Designing a nanobody against a HicA family toxin

The target is a type II toxin-antitoxin system HicA family toxin from Flavobacteriaceae.

Target sequence: MGGFRPVKTKHFIKFLKANNCYKLKATSGGSHSYWKRPGLTRRITIREADKEIPPFHIKTNLETLNLRFEDLEAFIDKKK

Starting nanobody, numbered sequentially along the chain: EVQLVESGGGLVQAGGSLRLSCVASGITDGLLFMAWYRQPPGNERDWVATILPYSINYADSVKGRFTVSRDNAKNTLYLQMNSLEPEDTATYYCWDLYYGIWGQGTLVTVSS

The predicted pose of the binder on its target:
Amino acid sequence: MGGFRPVKTKHFIKFLKANNCYKLKATSGGSHSYWKRPGLTRRITIREADKEIPPFHIKTNLETLNLRFEDLEAFIDKKK
Amino acid sequence: EVQLVESGGGLVQAGGSLRLSCVASGITDGLLFMAWYRQPPGNERDWVATILPYSINYADSVKGRFTVSRDNAKNTLYLQMNSLEPEDTATYYCWDLYYGIWGQGTLVTVSS
């Protein structure tokens, strides 16, 4: 798990918004939100009810959106 | 107080080049999380490029033509625009993603 740890959902979402990611319209009955980054065709799923996002989801979400963990860490650390 | 001031806009012929600057004041930890946006006449603001400590990303419409860079010693963000097209006509804004602060904009007009 080197370099990947649980991340607070609210901090991850703020990082996504700062990187011009946007939430797709909600589907009925779901507890998940779907996010995309402009120019990319793949989307990620976030369970907003969860306080933290597990490490492997952080890894896959960042890869899908072509974002780096180091930038997420820098963003969170500056916020703190 | 953080302030951002863009400059370098003007009238340029299609195929030409311009370099925009965005000078920041009130920032002591560098221009780490910055972006360029543009607003074409009569349209909404569109994302152009983002520069983060470890990555740089561009909108598809500008890839290969525009280059973002920064000089933290001068607290300045740059946008080098090459092979300009009339569709690049817009007011260009720098944006600090972390503080949520916009500059006032600089107008770029590309004539055919």

Nothing here rests on binding measurements; every structure and effect is a prediction.

The first mutant of the binder is N57T/Y98W/G100E. N57 hydrogen-bonds to target R37, Y98 lies against target F75, K78 and K79, and G100 has no lasting contact. The predicted effect is positive, and this becomes the running best. W98 extends to target K80 and hydrogen-bonds to the backbone of F75, while T57 and E100 only graze target R37 and K14, respectively. The larger ring may help, but no substitution is tested alone.

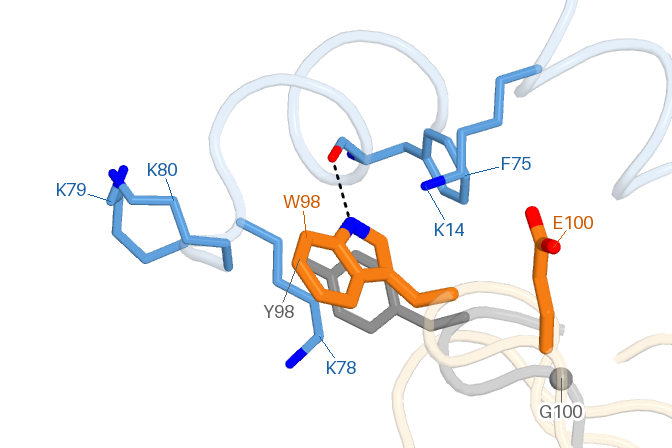
Y98W and G100E near target K14, F75 and K78 to K80, with old side chains gray, new ones orange and target residues blue. Dashes in these pictures mark polar contacts in a single prediction; the text counts only contacts that most of the models share.

Y54Q/S55N/T57S alters CDR2, where Y54 rests on target E70 and D71, Y54 and S55 both hydrogen-bond to D71, and T57 brushes target R37. By the model, the mutant is far less likely to bind. No reliable pose emerges, perhaps because the hold around D71 is disturbed.

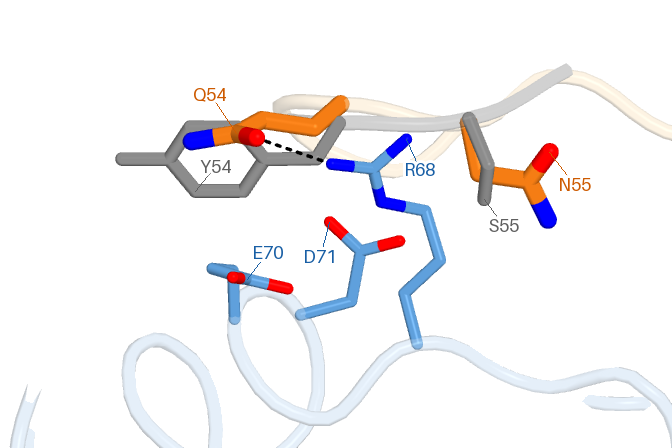
Y54Q and S55N beside target R68, E70 and D71.

P53A replaces a CDR2 proline that lightly touches target D71 and A74. The change is computed to be unfavorable. A53 and Y54 gain backbone hydrogen bonds to target D71 and R68, respectively, but W98 loses its bond to target F75, which may offset them.

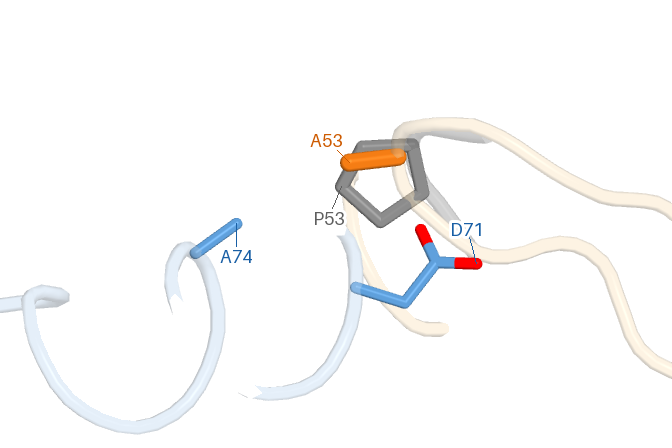
P53A beside target D71 and A74.

Y99E changes a CDR3 tyrosine that only skims target K78. The predicted effect is negative. Despite the nearby lysine, E99 finds no stable partner, and the contacts do little to explain the decline.

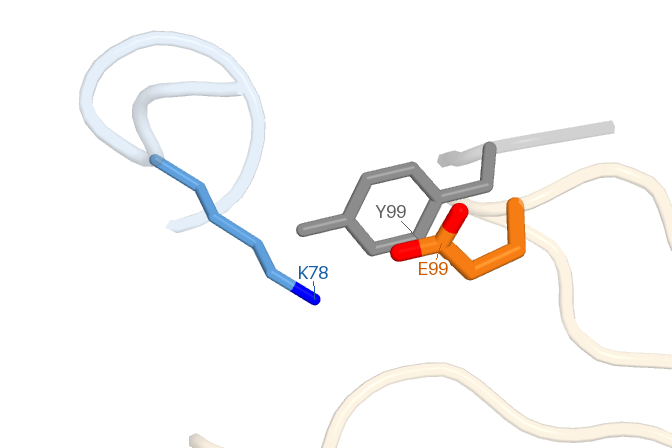
Y99E near target K78.

In CDR1, D29Y replaces an aspartate that forms a salt bridge with target K78. This is computed to be strongly unfavorable. Y29 lies against the lysine without pairing with its charge, and W98 loses its contact with target K80 and its bond to F75. Both losses probably count in this pose.

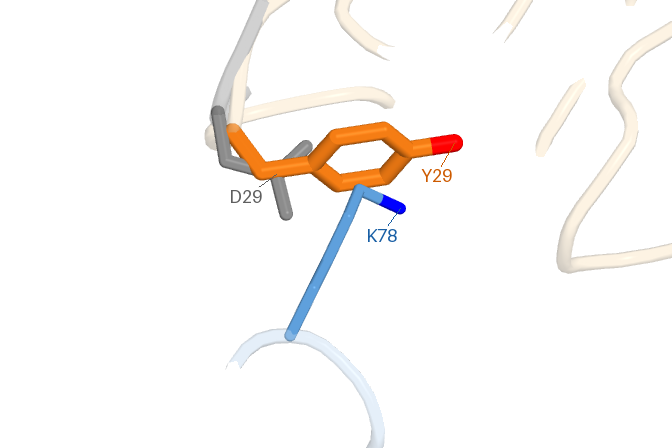
D29Y beside target K78.

Next comes S55D/T57A/W98F. S55 hydrogen-bonds to target D71, T57 grazes target R37, and W98 spans target F75 and K78 to K80. The mutant is much less likely to bind, by the model. D55 puts a negative charge close to D71, while F98 neither reaches K80 nor bonds to F75. Repulsion and the smaller ring are both plausible causes.

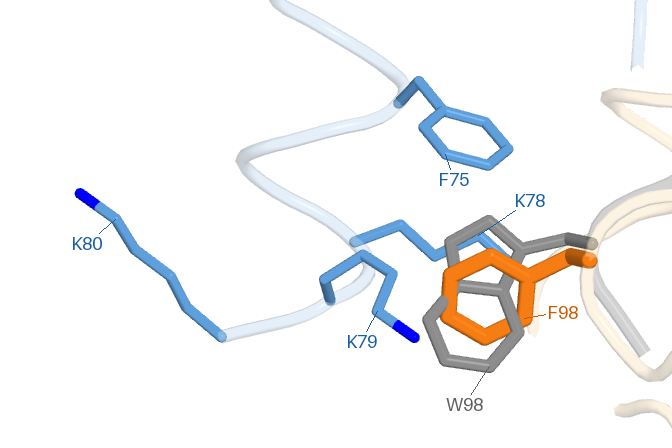
W98F beside target F75, K78, K79 and K80.

In T50P/T57V/L97I, the original T50 and T57 brush target N19 and R37, respectively, and L97 rests on target A18. The predicted effect is strongly negative. I97 still meets A18, P50 and V57 make only faint contacts, and W98 loses its bond to target F75. Proline may distort the strand at position 50, though its role is not isolated.

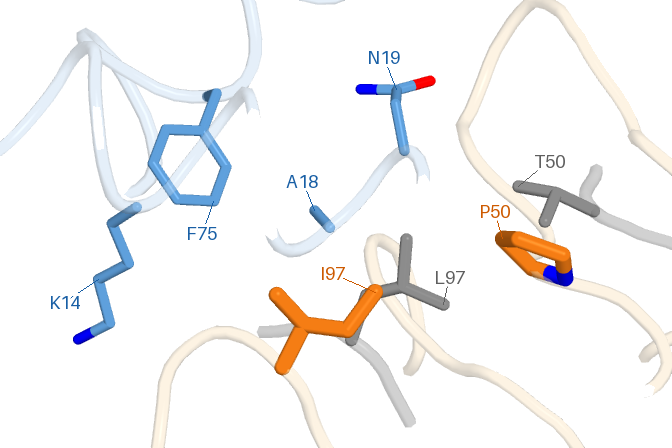
L97I and T50P near target K14, A18, N19 and F75.

D29Y/Y54H/T57D changes the salt bridge partner of target K78, the ring on target E70 and D71, and the threonine near target R37. By the model, binding becomes far less likely. The complex has no trustworthy pose. D29Y was already costly alone, so the other two substitutions cannot be judged.

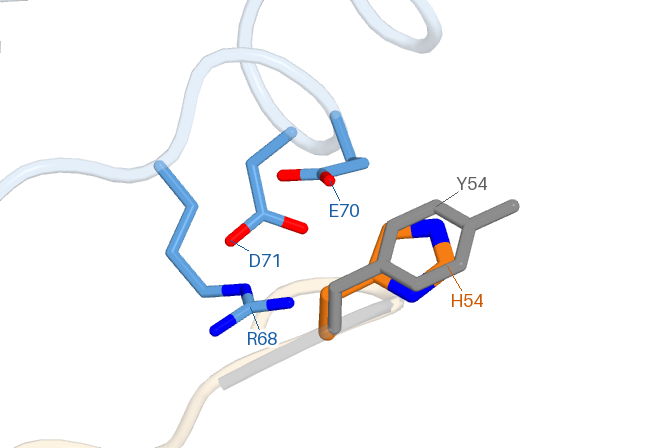
Y54H beside target R68, E70 and D71.

L97M swaps the CDR3 leucine on target A18 for a more flexible side chain. It is computed to be unfavorable. M97 reaches target F75 as well as A18, but W98 loses its bond to F75. Extra nonpolar contact here does not seem to be enough.

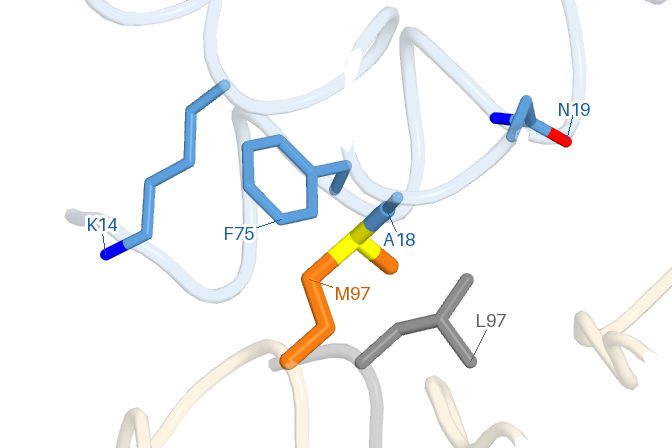
L97M near target K14, A18, N19 and F75.

L97P puts proline in place of the same leucine on target A18. This mutant is more likely to bind, by the model, and becomes the running best. P97 sits on target A18 and F75, and the surrounding contacts rearrange. T50 hydrogen-bonds to the backbone of A18, W95 meets target K17, and W98 reaches target H11. D29 gives up its salt bridge, and W98 lets go of target K80 and its bond to F75. Since methionine also reached F75, the benefit probably comes from how proline shapes the loop.

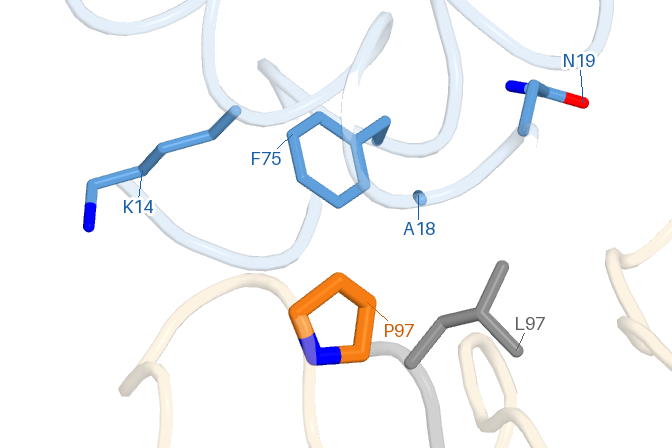
L97P near target K14, A18, N19 and F75.

P97F exchanges that proline, on target A18 and F75, for an aromatic ring. The predicted effect is large and negative. F97 keeps only A18, W95 and E100 lose target K17, and W98 leaves target H11, although the D29 salt bridge returns. This supports the idea that proline positions its neighbors.

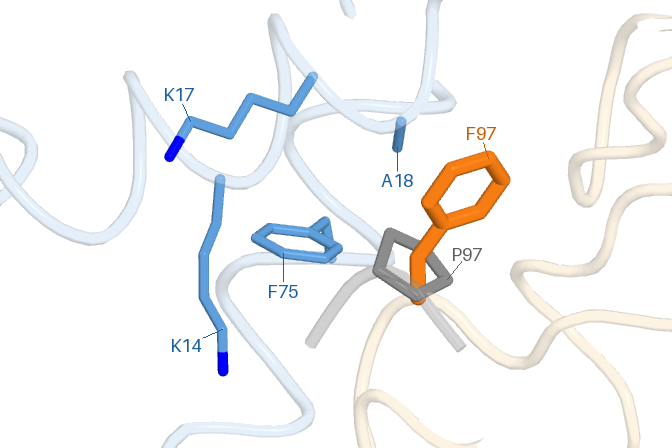
P97F near target K14, K17, A18 and F75.

Y54F removes the hydroxyl from a ring now lying against target R68, E70 and D71. The change is computed to be neutral, and the running best keeps tyrosine. F54 retains those contacts and the backbone bond to D71, so the hydroxyl appears dispensable.

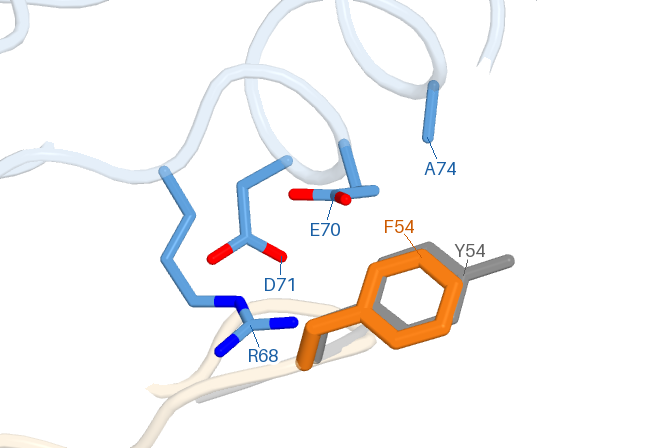
Y54F beside target R68, E70, D71 and A74.

L32W/L52F/W98D touches all three CDRs. L32 has no regular partner, L52 rests on target D71, and W98 contacts target H11, K14, F75 and K79. By the model, the mutant is much less likely to bind. The pose moves, F52 spreads onto target F15, A18, N19 and L67, and D98 forms salt bridges with target K78 and K79, while E100 loses target K17. The new charge pairs may be poor compensation for tryptophan's broad surface, though F52 could also be responsible.

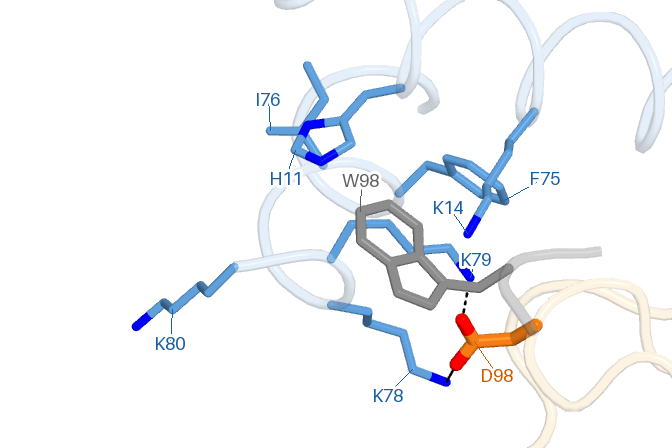
W98D near target H11, K14, F75 and K78 to K80.

P53A is now made with P97 present, again replacing a proline that grazes target D71 and A74. The predicted effect is positive, giving a new running best. As before, A53 gains a backbone bond to target D71, plausibly through the amide hydrogen that proline lacks, and Y54 gains one to target R68. This time W98 has no bond to target F75 left to lose, which may explain the reversal. A substitution's value depends on its background.

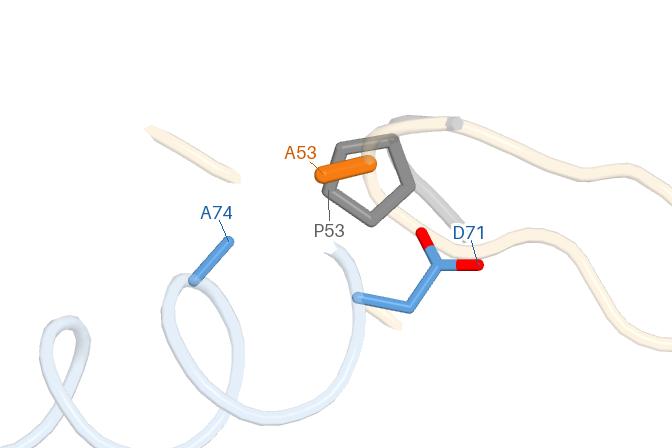
P53A beside target D71 and A74.

In F33L/D96A/E100D, the original F33 lies on target A74, F75 and K78, D96 has no lasting target contact, and E100 forms salt bridges with target K14 and K17. The combination is computed to be very unfavorable. L33 keeps F75 but otherwise shifts to target F15 and A18, and D100 loses both bridges. Aspartate may be too short, though the other substitutions could share the blame.

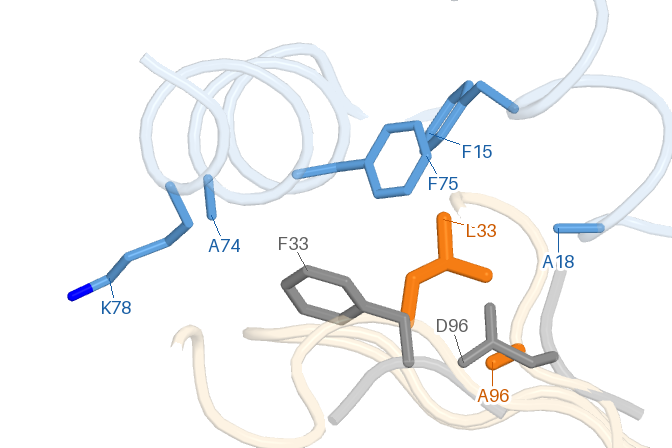
F33L and D96A near target F15, A18, A74, F75 and K78.

I27H changes a CDR1 residue with no persistent target contact. The predicted effect is negligible, and the running best stands. H27 also stays clear of the target, which probably explains the tolerance.

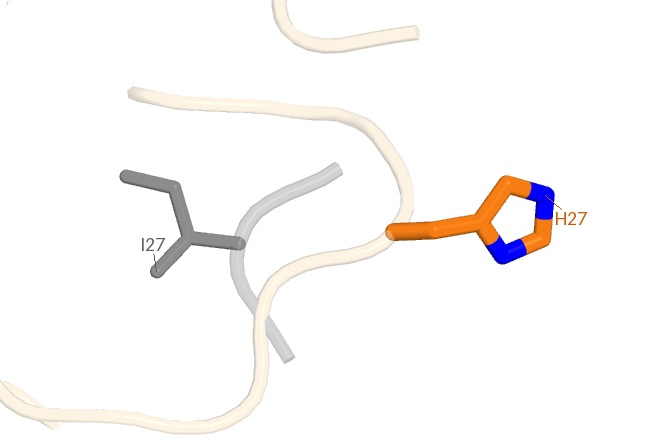
I27H, with the earlier binder overlaid on the new pose and no target residue close enough to draw.

L31F/F33H/Y54W alters the unengaged L31, the F33 ring on target A74, F75 and K78, and the Y54 ring on target E70 and D71. By the model, the mutant is about as likely to bind, and it is not carried forward. F31 reaches target K80 and the D29 salt bridge returns, but H33 loses A74 and W54 lacks the backbone bond to target R68. Gains and losses may cancel.

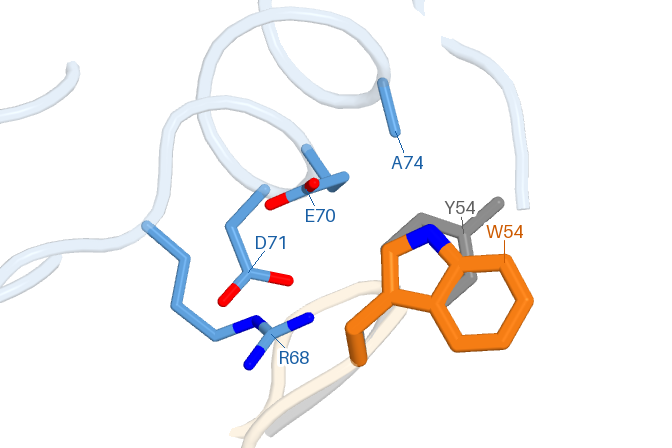
Y54W beside target R68, E70, D71 and A74.

The best design overall carries P53A/N57T/L97P/Y98W/G100E. It is predicted to be far more likely to bind than the starting nanobody, and its interface is modelled with confidence.

Final sequence: EVQLVESGGGLVQAGGSLRLSCVASGITDGLLFMAWYRQPPGNERDWVATILAYSITYADSVKGRFTVSRDNAKNTLYLQMNSLEPEDTATYYCWDPWYEIWGQGTLVTVSS

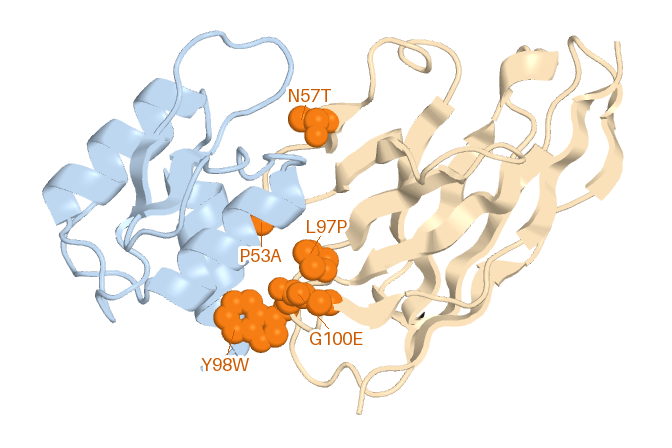
The final complex, with the target pale blue, the binder pale orange and side chains that differ from the start as orange spheres.

The predictions favor a binder that covers the nonpolar patch around target A18 and F75 and engages the charged residues on either side. In CDR3, that means proline at 97, with W95 on target K17, W98 across target H11, K14, F75, I76 and K79, and E100 paired with target K14 and K17. The cases for tryptophan at 98 and glutamate at 100 rest on combined substitutions. In CDR1, F33 supplies a ring against target A74, F75 and K78.

In CDR2, the favored arrangement centers on target D71, with L52 against it and hydrogen bonds from S55 and the backbones of A53 and Y54. Alanine at 53 helps only in the P97 background, and position 54 takes phenylalanine as readily as tyrosine. T50 adds a bond to the backbone of target A18.

The predictions argue against methionine or phenylalanine at 97 and, as tested before P97, tyrosine at 29 or glutamate at 99. With less certainty, they also disfavor an acid at 55, a smaller residue at 98 and a shorter acid at 100.